Client: Which surface does my nanobody cover on its target, the eL8/eL30/eS12/Gadd45 ribosomal protein domain from Lactobacillaceae?

Target: MTPEQQLLNLLGLAQRAGQLVTGEPMVLAAIKAGNIRFLWVANDMGASSKKKLTDKASFYHVPVSTAFNVAELSQATGRQRSALGVSNAGFAKKMQTLLDKMK

Starting nanobody: EVQLVESGGGLVQPGGSLRLSCAASGFTFEEYQMSWVRQAPGKGLEWVADIWLDGELIYYVDSVKGRFTISRDNAKKSLYLQMNSLRAEDTAVYYCARTVTYSAGGIYVDHRGQGTLVTVSS

In silico complex, binder last:
Amino acid sequence: MTPEQQLLNLLGLAQRAGQLVTGEPMVLAAIKAGNIRFLWVANDMGASSKKKLTDKASFYHVPVSTAFNVAELSQATGRQRSALGVSNAGFAKKMQTLLDKMK
Amino acid sequence: EVQLVESGGGLVQPGGSLRLSCAASGFTFEEYQMSWVRQAPGKGLEWVADIWLDGELIYYVDSVKGRFTISRDNAKKSLYLQMNSLRAEDTAVYYCARTVTYSAGGIYVDHRGQGTLVTVSS
């Protein structure tokens, strides 16, 4: 299984474990509250929303990845999603490790 | 060829304990998340517990939290389920499953074993 497939699988597990925050307003609020450890932003997300999310994450020092598009994030989590806030440090650490293997 | 062989089932009284084991072969065990799933008589499959490939991220269905413990030994290519405080409603065939969670918004069993029967009865 490739690191990319493992990442998508890990996103699915995070969803089942209740460790993902979804929906742009909820994600923005959770970033501000310090409850997001890692942020996924779809690489084909609309430019205005992408900028808003990434600027907020940058201000609050939340790591961001744009490695997947809307279709991939939606497939991994079972709902149409363009942004996912990871609220658990253990999941976030494993995601970062897998991302490092993709480079 | 992927093979998963469960063992450790049996008849036990309520409040008792059992330890299920699963021997895996034919694939790189440490690269896959694993699950225990169960099927009670006349029911569909229920996901009981999930464990990430390194053993560090774990999920349980609410009905077994605090009673069941999933673990894995990647060197021995083995998956385990320690079941304590067993109840009649835990009666089911238990399957060791290799699972995929990134497809169609769901969790797939892409391979499972033959199952091991756990009966909890007085």
């Amino acid at each position: 299984m490739t690191p990319e497939q493992q990442l998508l699988n890990l996103l699915g597990l995070a969803q089942r474990a209740g460790q993902l925050v979804t929906g742009e307003p909820m994600v923005l609020a959770a970033i501000k509250a310090g409850n997001i450890r890692f942020l996924w932003v779809a690489n084909d997300m609309g430019a205005s929303s992408k900028k808003k999310l990434t600027d907020k994450a940058s201000f609050y020092h939340v790591p961001v990845s744009t490695a997947f598009n809307v279709a991939e994030l939606s497939q991994a989590t079972g709902r149409q999603r363009s942004a996912l806030g990871v609220s658990n440090a253990g999941f976030a650490k494993k995601m970062q490790t897998l991302l490092d293997k993709m480079k | 060829e992927v093979q998963l062989v469960e063992s450790g089932g049996g008849l036990v009284q309520p409040g008792g304990s059992l330890r299920l084991s699963c021997a895996a072969s034919g694939f790189t065990f440490e690269e896959y998340q694993m699950s225990w799933v169960r099927q009670a008589p006349g029911k569909g499959l229920e996901w009981v517990a999930d464990i990430w490939l390194d053993g560090e991220l774990i999920y349980y269905v609410d009905s077994v939290k605090g009673r069941f413990t999933i673990s894995r030994d990647n060197a021995k290519k083995s998956l385990y389920l320690q079941m304590n405080s067993l109840r009649a409603e835990d009666t089911a065939v238990y399957y060791c499953a290799r699972t995929v969670t990134y497809s169609a918004g769901g969790i797939y069993v892409d391979h499972r074993g033959q199952g091991t029967l756990v009966t909890v009865s007085s």

Consultant: It covers a mostly helical face, where the hydrophobic L10, L13 and F91 lie among the polar Q6, N9 and Q75 and the positively charged R16 and K94. All structures and binding effects here are predicted rather than measured. Numbering is sequential along each chain, not by an antibody scheme.

In the binder's CDR2, W52 and L57 cover the hydrophobic patch, D50 pairs with target R16, and D54 and E56 pair with target K94. CDR3 reaches target N9, R16 and Q75.

Client: If the G106->Q design were made, would it lose grip on the target?

Consultant: Yes, its predicted grip would loosen. Neither glycine nor glutamine at this CDR3 position holds a steady contact with the target, so the contacts do not explain the loss. The start remains the running best.

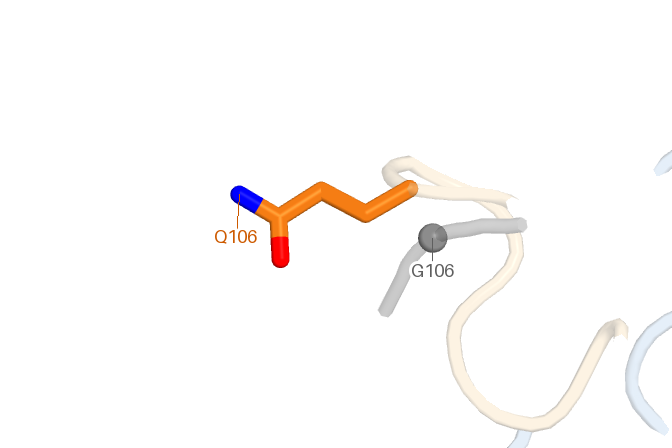
G106->Q, with the old residue gray and the new orange; target residues, blue in close-ups, are too distant to appear. In every panel, a dashed line is a polar contact in that particular model; a bond that most other predictions lack is treated as absent in the text.

Client: What do T99->I, T101->K and I107->P together do to binding?

Consultant: They strengthen predicted binding, and this design becomes the running best. In CDR3, the backbone hydrogen bond to target N9 passes from position 101 to V100, and binder Y102 settles against target G12 and L13. Proline keeps isoleucine's contact with target R16, while binder G105 loses its backbone bond to target Q75. The loop may sit better on the helix, but no single replacement can take the credit.

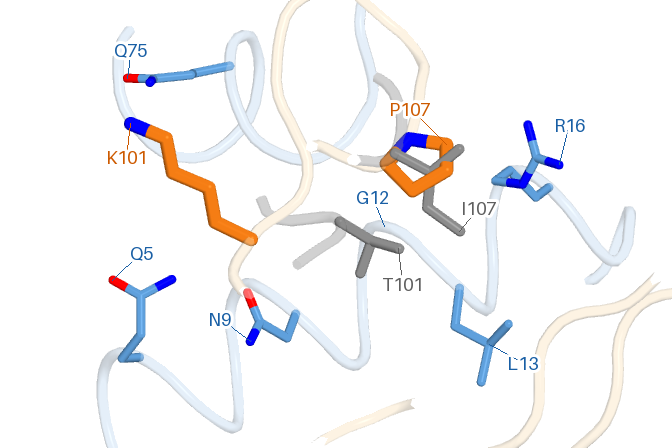
T101->K and I107->P, with target N9, G12, L13 and R16.

Client: Would ordering Q33->L, V100->S and P107->W give me a better binder than I have now?

Consultant: No, a worse one is predicted. Leucine in CDR1 meets target L13, and tryptophan spreads across target G12, L13 and R16. However, position 100 loses its bond to target N9, and binder Y102 leaves N9 and G12. The bulky tryptophan may compete with that tyrosine for space.

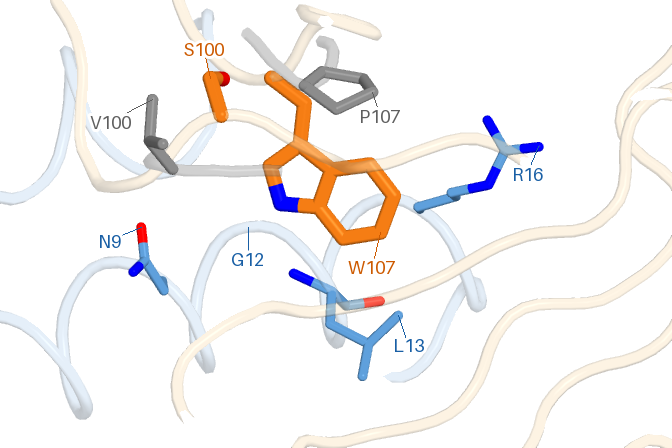
P107->W and V100->S, with target N9, G12, L13 and R16.

Client: Does A104->T tend to improve or spoil binding?

Consultant: It tends to improve it in the predictions. Alanine in CDR3 only grazes target Q75 and G78, whereas threonine rests against G78. The larger side chain plausibly fills room beside that loop glycine. T104 joins the running best.

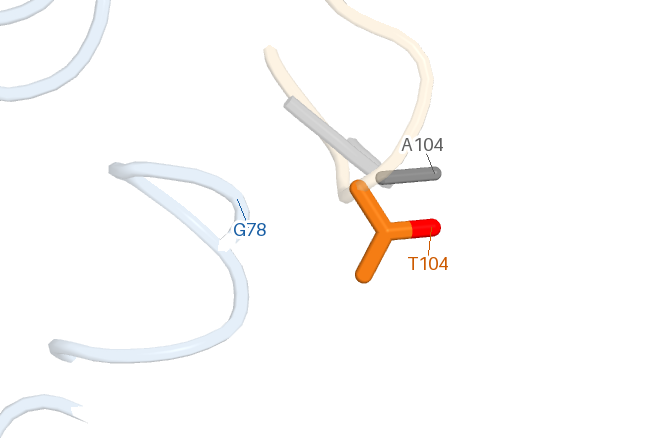
A104->T, with target G78.

Client: What happens to binding in the E30->D design?

Consultant: Predicted binding likely stays put. Neither acid at this CDR1 position engages the target steadily, and the charge is unchanged. The running best keeps E30.

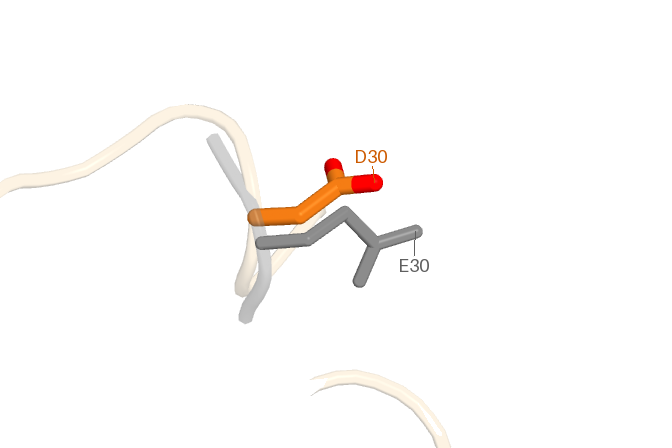
E30->D, with no target residue near enough to draw.

Client: Would a design with K101->T, G106->E and P107->I lose grip?

Consultant: Yes, its predicted grip would loosen sharply. In the running best, K101 brushes target Q5 and N9, and P107 lies against target R16. The new design cannot be placed reliably, so there are no new contacts to explain the drop.

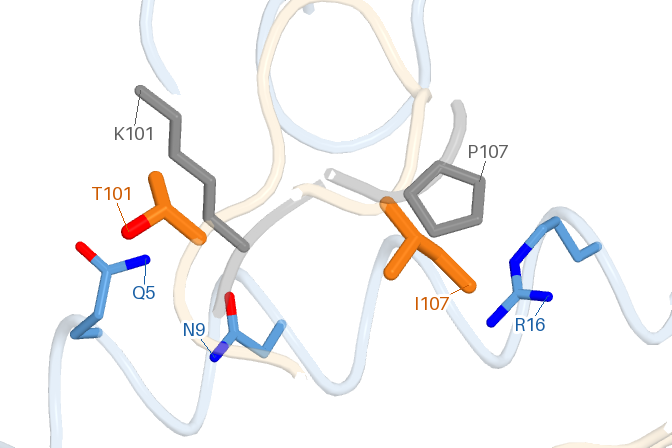
K101->T and P107->I, with target Q5, N9 and R16.

Client: What do Q33->I, L57->V and Y102->V do to binding?

Consultant: They greatly weaken predicted binding, and no dependable arrangement emerges. Beforehand, binder L57 covers target G90, F91 and K94, while binder Y102 spans target N9, G12, L13 and R16. Valine may be too short for either job, though the effects cannot be separated.

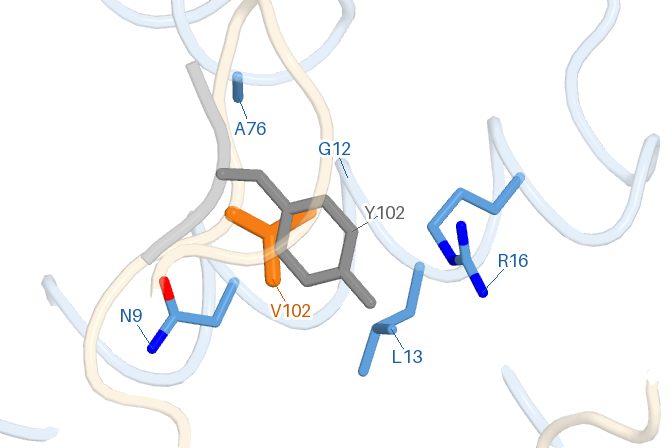
Y102->V, with target N9, G12, L13, R16 and A76.

Client: Would ordering D54->S, K101->H and Y102->W give me a better binder?

Consultant: No, a far worse one is expected, and its position on the target is uncertain. Serine cannot supply D54's salt bridge to target K94, and tryptophan may be too broad for the tyrosine's place on the helix. Either could contribute.

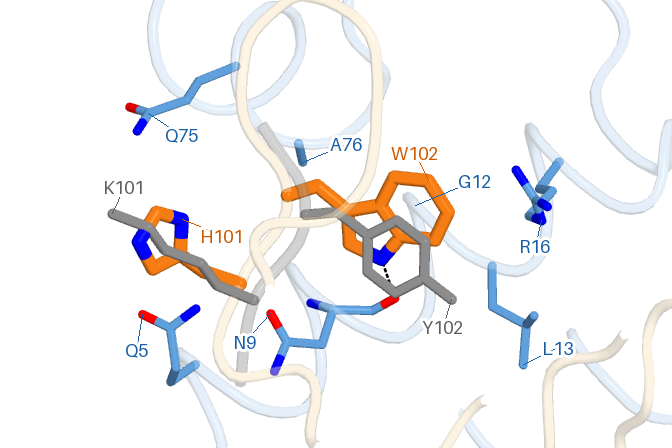
Y102->W and K101->H, with target Q5, N9, G12, L13 and R16.

Client: Do Q33->G, V100->G and T104->G tend to improve or spoil binding?

Consultant: They spoil predicted binding badly. Position 100 loses its backbone bond to target N9, position 104 now only skims target G78, and binder Y102 comes off target R16. The glycines probably leave the loops too flexible, besides removing contact surface.

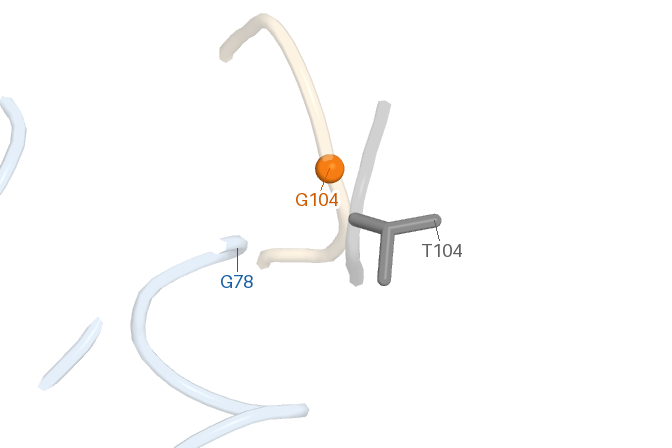
T104->G, with target G78.

Client: What happens to binding with K101->T, P107->I and Y108->T?

Consultant: It is predicted to fall a long way. Isoleucine still meets target R16, and position 108 has no lasting contact either way. Yet binder V100 loses its bond to target N9, and binder Y102 loses N9 and G12. Restoring the starting residues at 101 and 107 may undo the loop's fit, although both designs that do so carry another replacement too.

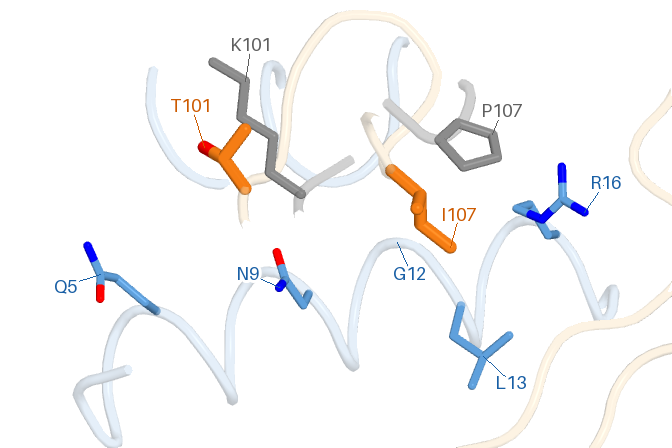
P107->I and K101->T, with target N9, G12, L13 and R16.

Client: If the L57->Y design were made, would it lose grip?

Consultant: Yes, its modelled grip would loosen greatly. Tyrosine keeps leucine's contacts, adds target L10 and hydrogen-bonds to the backbone of target G90. But target K94 loses both its packing with binder W52 and its salt bridge with binder E56. The larger ring seems to disturb neighbours that are worth more than its own new contacts.

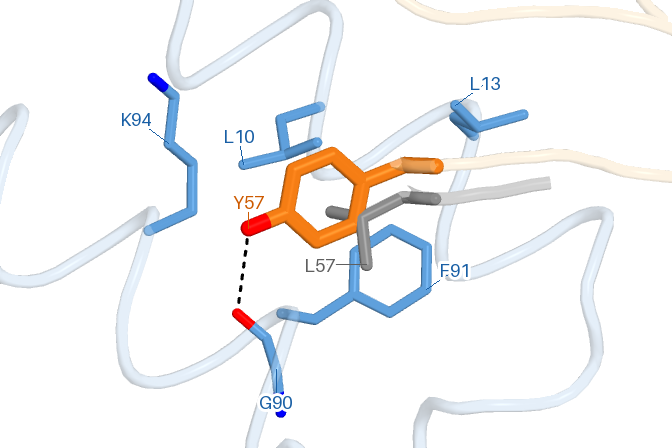
L57->Y, with target L10, L13, G90, F91 and K94.

Client: What do Q33->T, W52->H and Y102->L do to binding?

Consultant: They severely weaken computed binding, leaving no trustworthy bound structure. Binder W52 normally stretches over target Q6, N9, L10, L13 and K94, and shares L13 with binder Y102. Shrinking both aromatics probably uncovers the hydrophobic centre of the site.

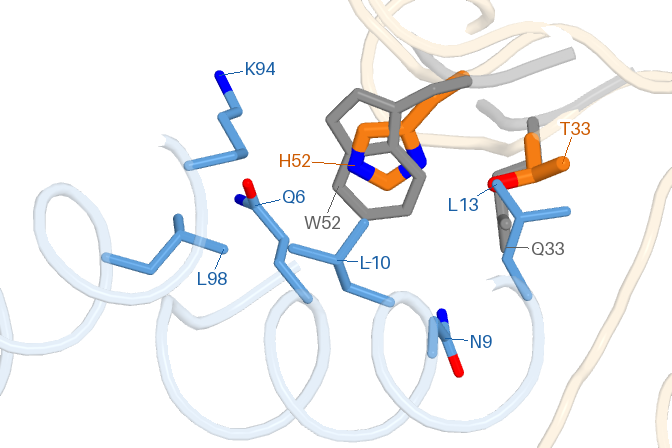
W52->H and Q33->T, with target Q6, N9, L10, L13 and K94.

Client: Would ordering Q33->S alone give me a better binder?

Consultant: No, the prediction is a worse binder. Glutamine lightly touches target N9 and L13, and the shorter serine holds neither. Its length may help fill the interface even without a firm contact.

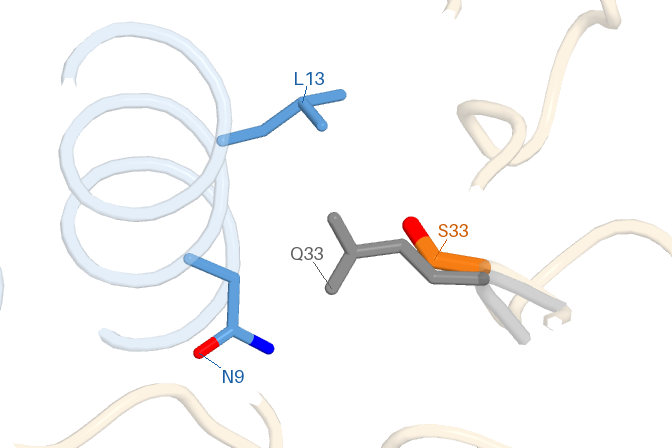
Q33->S, with target N9 and L13.

Client: Do G106->Q, Y108->E and V109->F tend to improve or spoil binding?

Consultant: They tend to improve predicted binding, and all three enter the running best. Q106 hydrogen-bonds to target R16, where glycine had no steady contact. Binder T104 and G105 both bond backbone to backbone with target Q75, as T104 leaves target G78.

Positions 108 and 109 have no stable target contact before or after, so they may act through loop shape. G106->Q alone is unfavourable in the starting design, which suggests that its value depends on its surroundings.

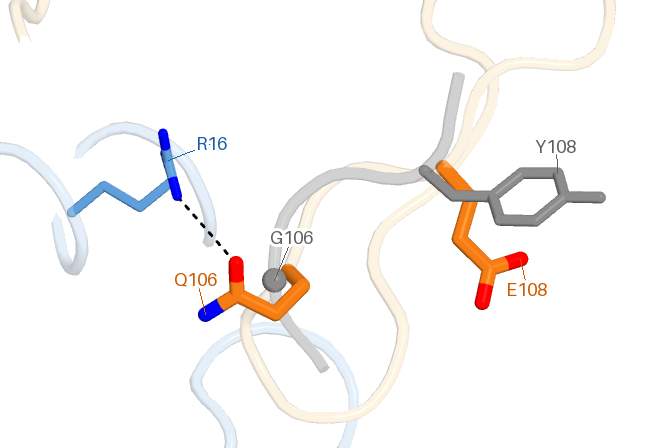
G106->Q and Y108->E, with target R16.

Client: What happens to binding with Y32->F, W52->Y and E56->L?

Consultant: It likely goes down, by the predictions. Phenylalanine keeps the CDR1 contact with target M1, but tyrosine at 52 no longer covers target Q6 and N9, and leucine gives up the salt bridge to target K94. Binder Q33 gains contacts with target N9 and L13, apparently too little to compensate.

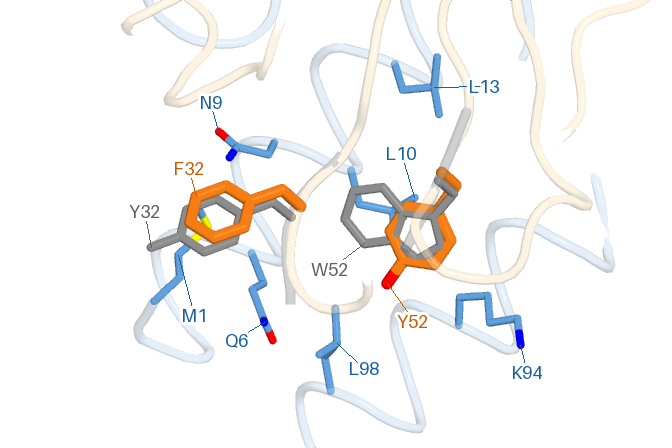
W52->Y and Y32->F, with target M1, Q6, N9, L10, L13 and K94.

Client: Would the T104->A design lose grip?

Consultant: No, its predicted grip stays about the same. Position 104 now holds target Q75 through its backbone, which alanine also provides. Threonine's earlier advantage seems tied to the contact with target G78, now gone. The running best keeps T104.

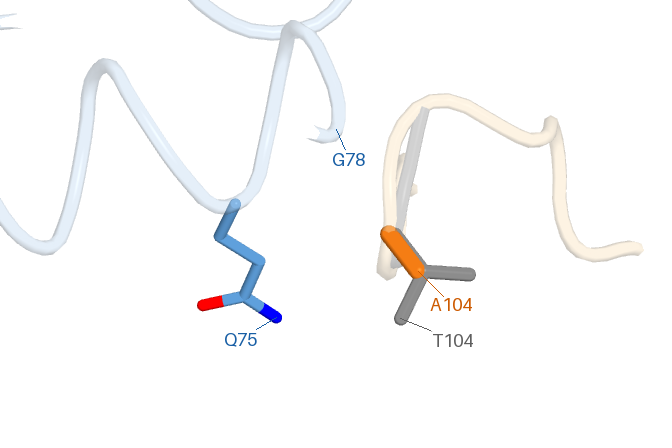
T104->A, with target Q75 and G78.

Client: Which design is best overall?

Consultant: The one carrying T99->I, T101->K, A104->T, G106->Q, I107->P, Y108->E and V109->F, all in CDR3. It is predicted to bind far better than the start, with a confidently modelled interface.

Final nanobody: EVQLVESGGGLVQPGGSLRLSCAASGFTFEEYQMSWVRQAPGKGLEWVADIWLDGELIYYVDSVKGRFTISRDNAKKSLYLQMNSLRAEDTAVYYCARIVKYSTGQPEFDHRGQGTLVTVSS

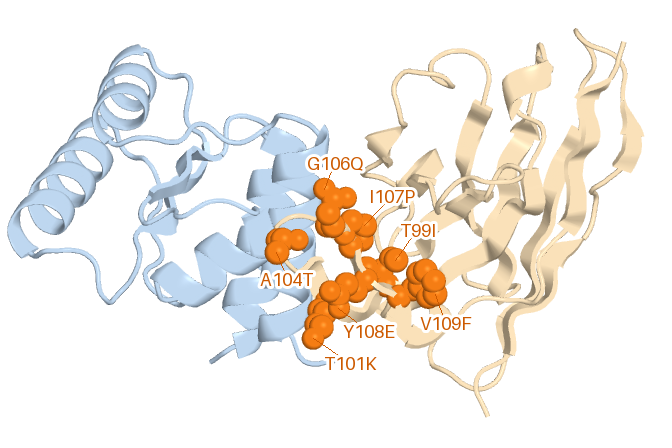
The whole final complex, with the target pale blue, the binder pale orange and side chains that differ from the start as orange spheres.

Client: What does this target want from a binder?

Consultant: The predictions favor two aromatics over the helix bearing target N9 and L13, tryptophan at binder position 52 and tyrosine at 102, with glutamine at 33 nearby and leucine at 57 against target F91. They favor acids facing the positive charges: D50 for target R16, and D54 and E56 for target K94.

In CDR3, they favor a loop that offers its backbone to target N9 from position 100 and to target Q75 from 104 and 105, with Q106 and P107 meeting target R16. In that arrangement, either threonine or alanine serves at 104.

Avoid tyrosine at 57 and serine at 33, each unfavourable on its own. Combined replacements also argue, less specifically, against resizing the central aromatics, removing the acids at target K94 or adding several glycines to the loops. Above all, avoid gaining a new contact at the cost of the neighbours' existing ones.